Student: The target is the T9SS type A sorting domain-containing protein from Pricia, and a three-helix minibinder is set against it.

Target sequence: MRIFYFSLFLLLTFTLTAQEPADFLNGRKLGTSEVKLYPNPTFGGVVNILTQANADKEITVYDVFGEVVLKDQINGKTLDVSRLAPGVYVLQISEGQQTITRKLVVK
Starting binder sequence: EDERDKFLRELLEIRKELRSESSRSSKRARLEYHEKLREKFEEILEKIKENGDEEIYEDFLEIFEDFLKKMEEFYRSVENQ

In silico complex, binder last:
Amino acid sequence: MRIFYFSLFLLLTFTLTAQEPADFLNGRKLGTSEVKLYPNPTFGGVVNILTQANADKEITVYDVFGEVVLKDQINGKTLDVSRLAPGVYVLQISEGQQTITRKLVVK
Amino acid sequence: EDERDKFLRELLEIRKELRSESSRSSKRARLEYHEKLREKFEEILEKIKENGDEEIYEDFLEIFEDFLKKMEEFYRSVENQ
């Protein structure tokens, strides 16, 4: 119930206060902390990690037990996940001074 | 987004604590680690539920469901030995 209430409120503020809606309008204007993974879910192969800086990244992938199952350094946005079995994973993405954590689903 | 990252980091930190306390060398120690991790998972899920953030809750629930599936698979592999 409260999530529907918050969603309606956020939609109203979006329409009324479009002058500085940085995080709310990430699709129009990339924020400083925005990190996107796609495709997610993935059927294996590669996953794109979109960041504002698009700089070199160190990627650590953990399974649901917290074990490191993949560690890679990439110099762009493309991470090879072809070795991951189907399941849910937690990605830790380090780029410059920024470290961000995201869910990845491999099907 | 910052809130999702916060809880995911909390999950990763909990596993570090449990690993430093538990031996991984025996099947019983691994089962005990998984059970303690399950308890911490449930604590994190309850925190998220209390915050009222349904989107983050659904994300963590998906992680937890996969955890339970893999924990059951491990338990069955231990029974078959």

Tutor: Every structure and effect we discuss is computed rather than measured: likely, but unverified.

Student: Take the variant D2Q + D5L first, both on the binder's helix 1. What do the old residues do?

Tutor: D2 only grazes the target's S33, while D5 hydrogen-bonds to T101, both its backbone and its side chain, and rests against it. Predicted affinity falls, so the starting design remains the incumbent. L5 still lies against T101 but cannot hydrogen-bond through its side chain, Q2 finds no steady partner, and the binder shifts, costing L8 its contacts. Losing D5's polar link is a likely cause, though the edits came together.

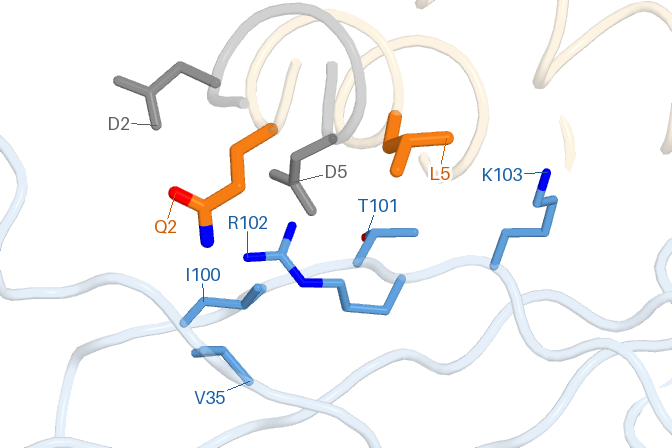
D2Q and D5L, with old side chains gray, new ones orange and the target's I100, T101 and R102 in blue. In every panel, a dashed line is a polar contact in that particular model; a bond that most other predictions lack is treated as absent in the text.

Student: What if position 5 keeps its charge? The variant is D5E + F67M, the second edit being on helix 3.

Tutor: D5 has those T101 bonds, and F67 sits against the target's V64 and F65. This pair is also disfavored by the calculation, and it is dropped. E5 reaches Q92 instead of T101, while M67 keeps both of F67's contacts. The longer acid may overshoot T101, but the binder shifts again, so the blame can't be assigned.

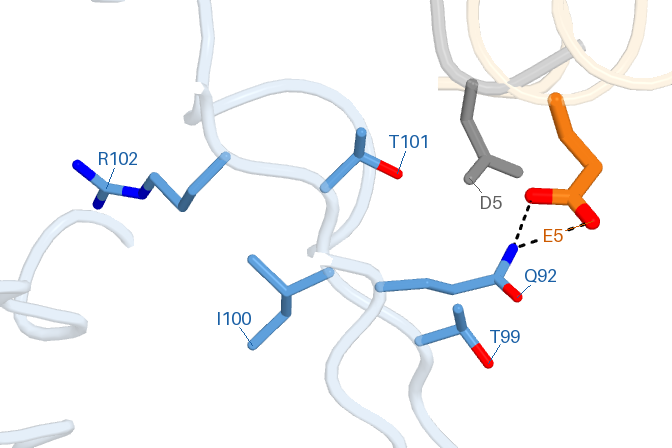
D5E beside the target's Q92, T101 and R102.

Student: Next is E62Y + F67Y, both on helix 3.

Tutor: E62 forms a salt bridge with the target's K103, and F67 covers V64 and F65. Predicted affinity drops sharply, and the incumbent stands. The model no longer settles on a placement it trusts, so the new contacts can't be read. One plausible factor is that tyrosine has no negative charge to offer K103.

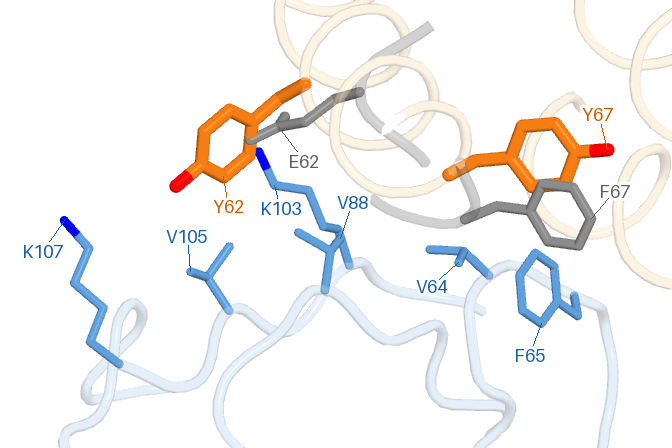
E62Y and F67Y near the target's V64, F65 and K103.

Student: And a subtle one, L8M + L37I, on helices 1 and 2?

Tutor: L8 packs against the target's V90, T101 and R102; L37 packs against F65. The calculation expects this variant to reduce affinity, so neither edit is kept. M8 loses R102, and I37 no longer has a steady contact. Even between greasy side chains, shape seems to matter here, though which swap costs more is unknown.

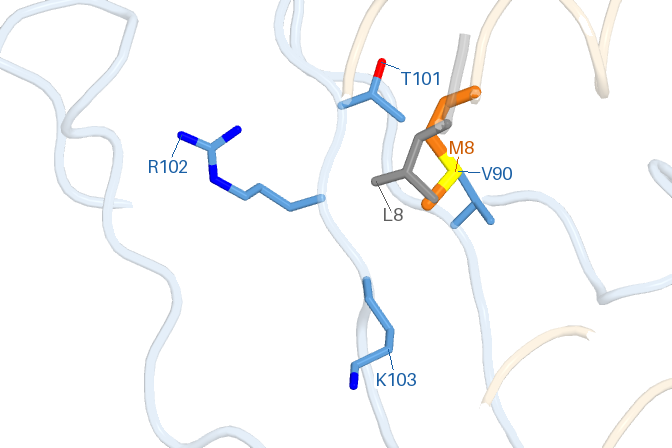
L8M near the target's V90, T101 and R102.

Student: Now E1D + R19N. Both old residues are charged, one in the loop at the start of the chain, one on helix 1.

Tutor: Both make salt bridges, E1 with the target's R102 and R19 with its E67. Predicted affinity rises, and the variant becomes the incumbent, carrying D1 and N19 forward. Yet D1 merely brushes T32, S33 and R102, and N19 touches nothing steadily. The contacts don't explain the gain; they suggest only that those two salt bridges are dispensable.

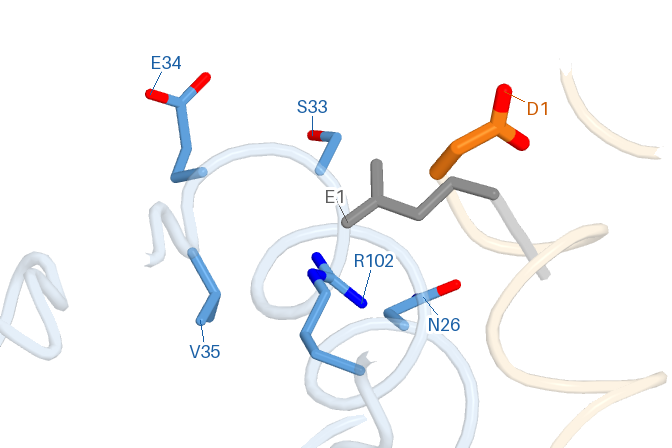
E1D near the target's S33 and R102.

Student: On that background comes R15L + I48A, on helices 1 and 2.

Tutor: R15 hydrogen-bonds to the backbone of the target's G66, packs on it and pairs with E67. I48 has no steady contact. This variant is favored by the calculation and becomes the incumbent, so L15 and A48 are carried forward too. L15 still packs on G66, A48 touches nothing, and N19 now hydrogen-bonds to the backbone of F65. An uncharged side chain may suit G66 well enough, but the edits aren't separated.

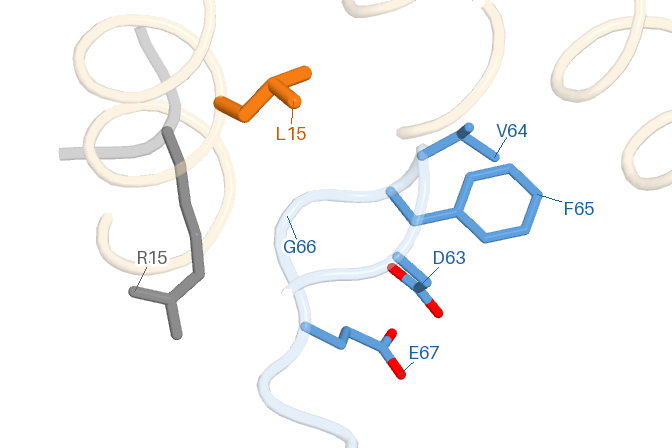
R15L beside the target's F65, G66 and E67.

Student: Back to position 5, with D5N + D66A. Where does D66 sit?

Tutor: On helix 3, packed against the target's V64, G87 and V88, with a hydrogen bond to V88's backbone. D5 packs on T32 and T101 and bonds to T101's backbone. Predicted affinity falls, and the incumbent is unchanged. N5 still bonds to the backbone of T101, and of T99 as well, whereas A66 keeps only V88. Alanine can't make the side-chain hydrogen bond, a likely part of the loss.

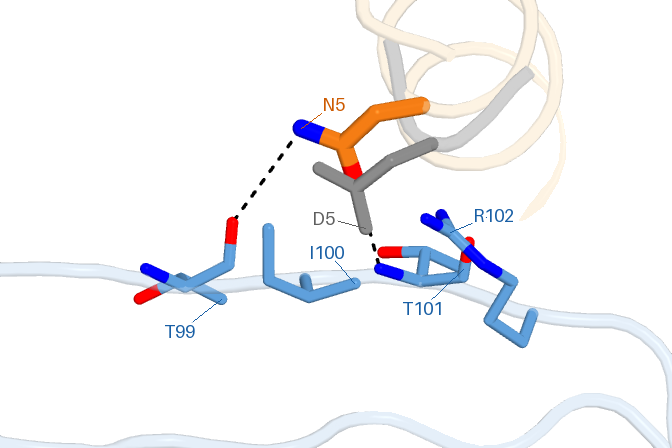
D5N near the target's T99, I100 and T101.

Student: Then D2N + R24E, the second in the loop between helices 1 and 2.

Tutor: In the incumbent, D2 hydrogen-bonds to the target's T32, side chain and backbone, and R24 has a salt bridge with E67. The variant is expected to reduce affinity severely, and it goes no further. N2 keeps only the side-chain bond, and E24 has no steady contact. Putting a negative charge where a positive one met E67 is the likelier problem, though that is inference.

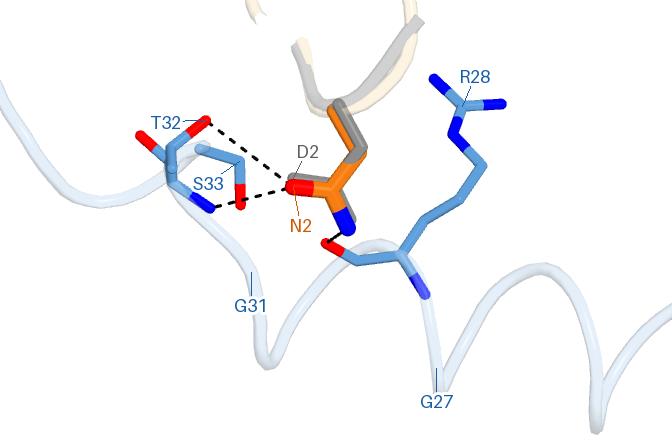
D2N near the target's G31, T32 and S33.

Student: What about D2H + R9N, both on helix 1?

Tutor: D2 has its two T32 bonds; R9 just brushes T101. Predicted affinity is essentially unchanged, so the incumbent stays. H2 loses T32 altogether, N9 gains a hydrogen bond to T101, and D5 loses its hold there. Gains and losses may roughly cancel.

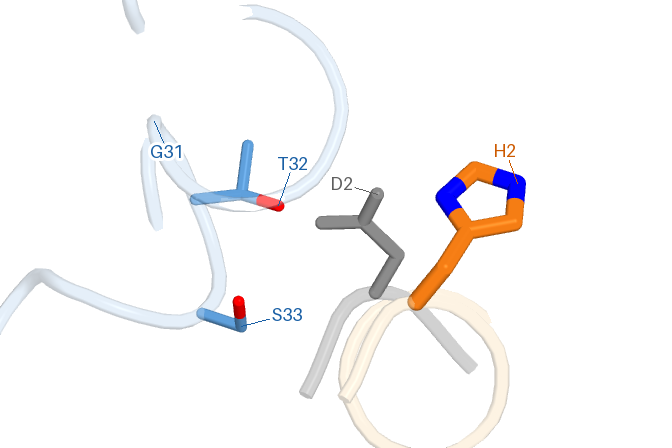
D2H near the target's T32 and S33.

Student: D2E + D66A keeps the charge at position 2.

Tutor: The old contacts are D2's bonds to T32, and D66's packing on V64, G87 and V88 plus its bond to V88's backbone. The calculation disfavors the pair, which is set aside. E2 retains one T32 bond; A66 again touches only V88. The missing polar contact at 66 fits the decline, but D5 and R24 lose contacts too.

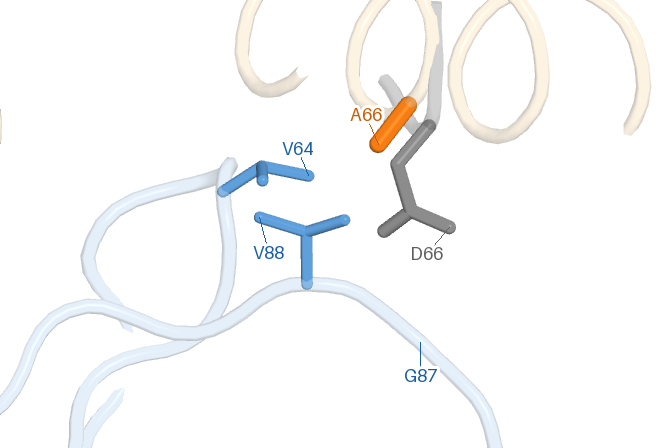
D66A beside the target's V64, G87 and V88.

Student: And D2I + F67N, which puts a greasy residue at 2 and a polar one at 67?

Tutor: D2 bonds to T32, and F67 packs on V64 and F65. Predicted affinity plunges, leaving the incumbent in place. I2 barely meets S33. N67 still touches V64 and F65 and even bonds to V64's backbone, but the binder shifts, and N19 and Y33 lose their bonds to F65's backbone. Asparagine offers less greasy surface than phenylalanine, which may weaken this patch.

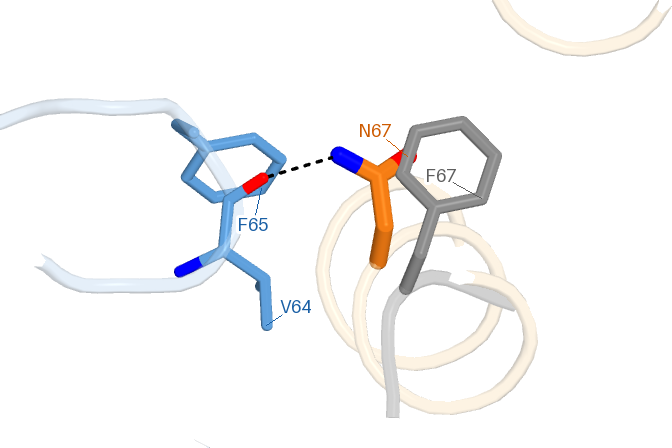
F67N beside the target's V64 and F65.

Student: R9H + D59F changes helix 1 and helix 3.

Tutor: R9 only brushes T101, while D59 forms a salt bridge with the target's K103. The calculation sees practically no difference, so the variant isn't adopted. H9 skims Q92 and T101. F59 gives up the charge pairing but packs on K103, with a hydrogen bond from its own backbone. That packing may compensate for the lost charge.

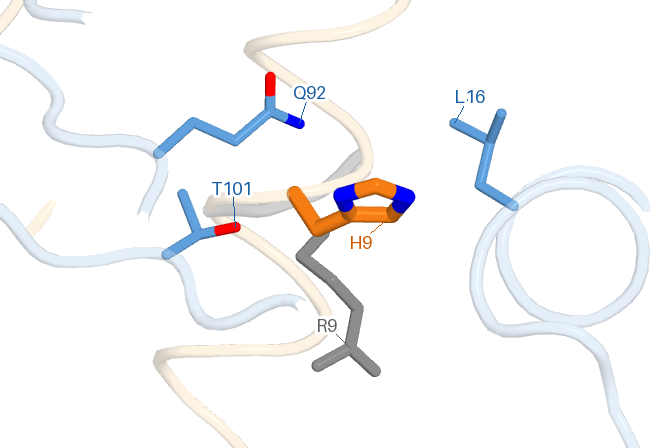
R9H near the target's Q92 and T101.

Student: D5Q + E62D looks conservative. Is it?

Tutor: D5 packs on T32 and T101 and bonds to T101's backbone; E62 pairs with K103. Even so, predicted affinity falls steeply, and the incumbent holds. Q5 keeps D5's contacts and adds a bond to R102, and D62 keeps the salt bridge. The direct contacts don't explain the result. Elsewhere, N19, Y33 and L37 lose their contacts with F65.

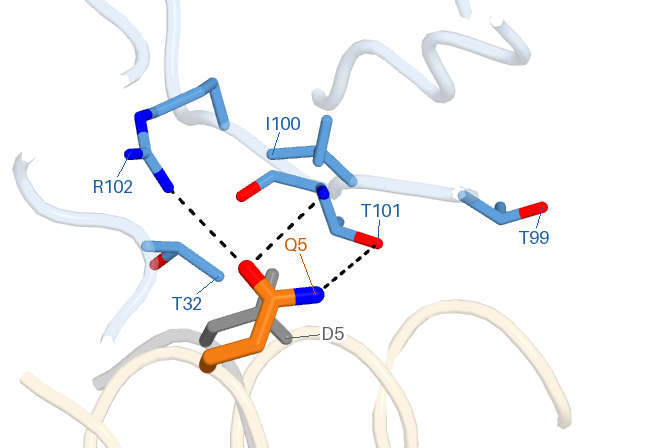
D5Q near the target's T32, T101 and R102.

Student: Now L12F + K70R, a bigger ring on helix 1 and a swap of positive charges on helix 3.

Tutor: L12 packs on the target's Y62, V90 and Q92; K70 packs on F65 and bonds to P86's backbone. The variant is strongly disfavored and not kept. F12 holds all three contacts and adds T101, while R70 trades P86 for a salt bridge with D63. Phenylalanine's bulk may disturb the fit, since D5, N19 and R24 all lose contacts.

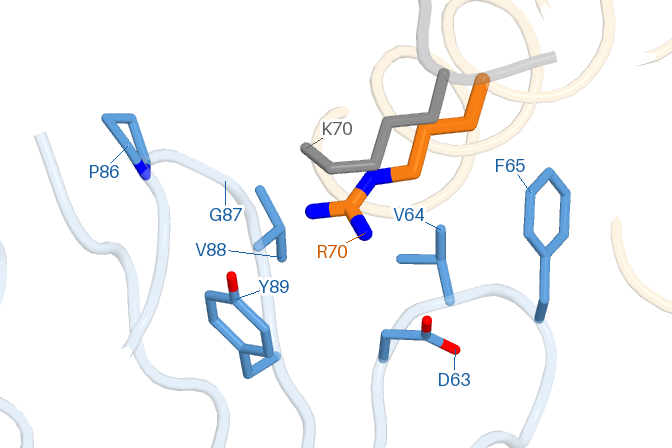
K70R near the target's D63, F65 and P86.

Student: E62Y returns, this time as E62Y + F67W.

Tutor: E62 pairs with K103, and F67 covers V64 and F65. A large drop in affinity is predicted, and the incumbent survives. Y62 barely reaches V88, and W67 keeps V64 but loses F65. The lost charge opposite K103 is again a reasonable suspect, with the changed ring at 67 as another.

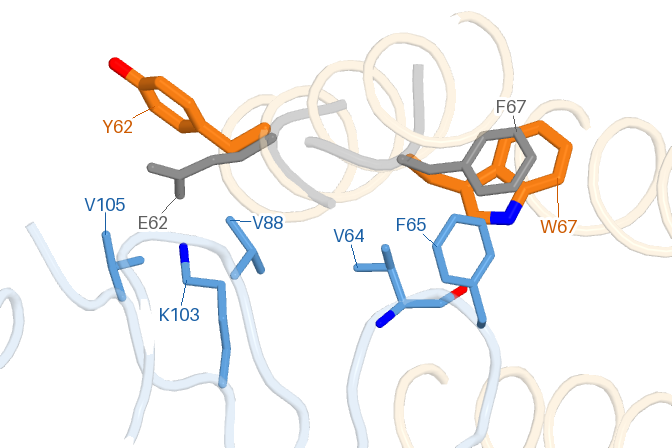
E62Y and F67W near the target's V64, F65 and K103.

Student: And D1F + D66A?

Tutor: D1's backbone hydrogen-bonds to T32; D66 has its V64, G87 and V88 contacts and the bond to V88's backbone. The pair is expected to reduce affinity, so the incumbent remains. F1 merely grazes K29, and A66 is left with V88. D2 gains a salt bridge with R102, which evidently doesn't make up the difference. Losing D66's polar contact is consistent with the fall.

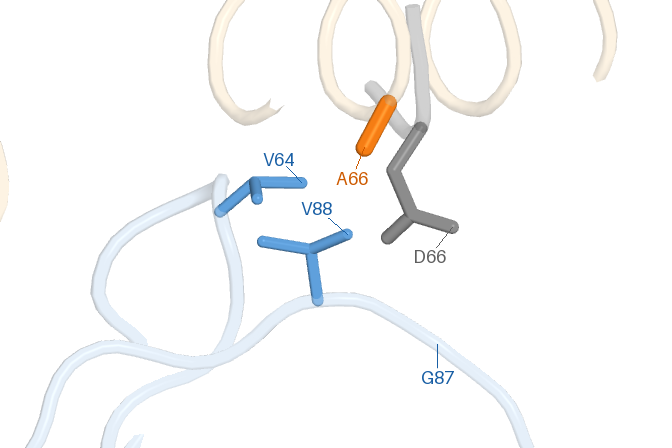
D66A beside the target's V64, G87 and V88.

Student: So which design comes out on top?

Tutor: The one carrying E1D, R19N, R15L and I48A, with predicted affinity far above the starting design's.

Final binder sequence: DDERDKFLRELLEILKELNSESSRSSKRARLEYHEKLREKFEEILEKAKENGDEEIYEDFLEIFEDFLKKMEEFYRSVENQ

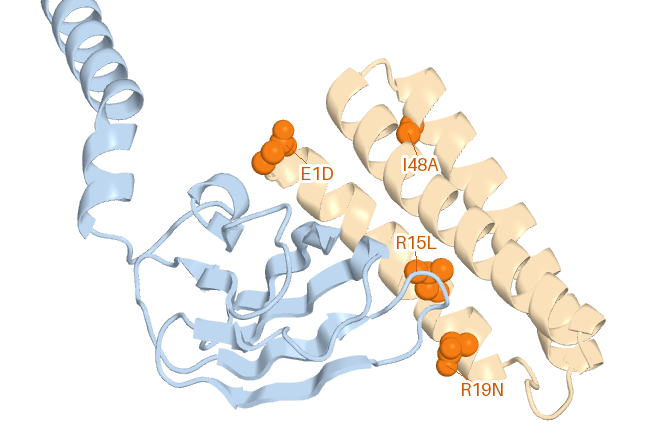
The whole final complex, with the target pale blue, the binder pale orange and the side chains that differ from the start as orange spheres.

Student: What does this target want from a binder?

Tutor: The predictions favor a greasy core with polar contacts around it. L37 and F67 cover the target's F65, with F67 also on V64, while L8 and L12 line the strand residues near V90 and T101. Every replacement tried at these four positions came in a losing pair, even similar greasy ones.

Around that core, the predictions favor aspartate at 5, near T101, and at 66, near V88. Four substitutes at 5 all sat in losing variants, as did D66A with three different partners. Glutamate at 62 suits positive K103, and arginine at 24 suits negative E67.

Not every charge matters equally. The arginines at 15 and 19 were replaced in variants that gained, and D59F, paired with R9H, cost nothing overall. Position 2 is unclear, since its results vary with the partner edit.

What to avoid, then, is a negative charge at 24, tyrosine at 62, alanine at 66, and reshaping the greasy contacts. Because the edits came in pairs, each of these is a lean, not a proof.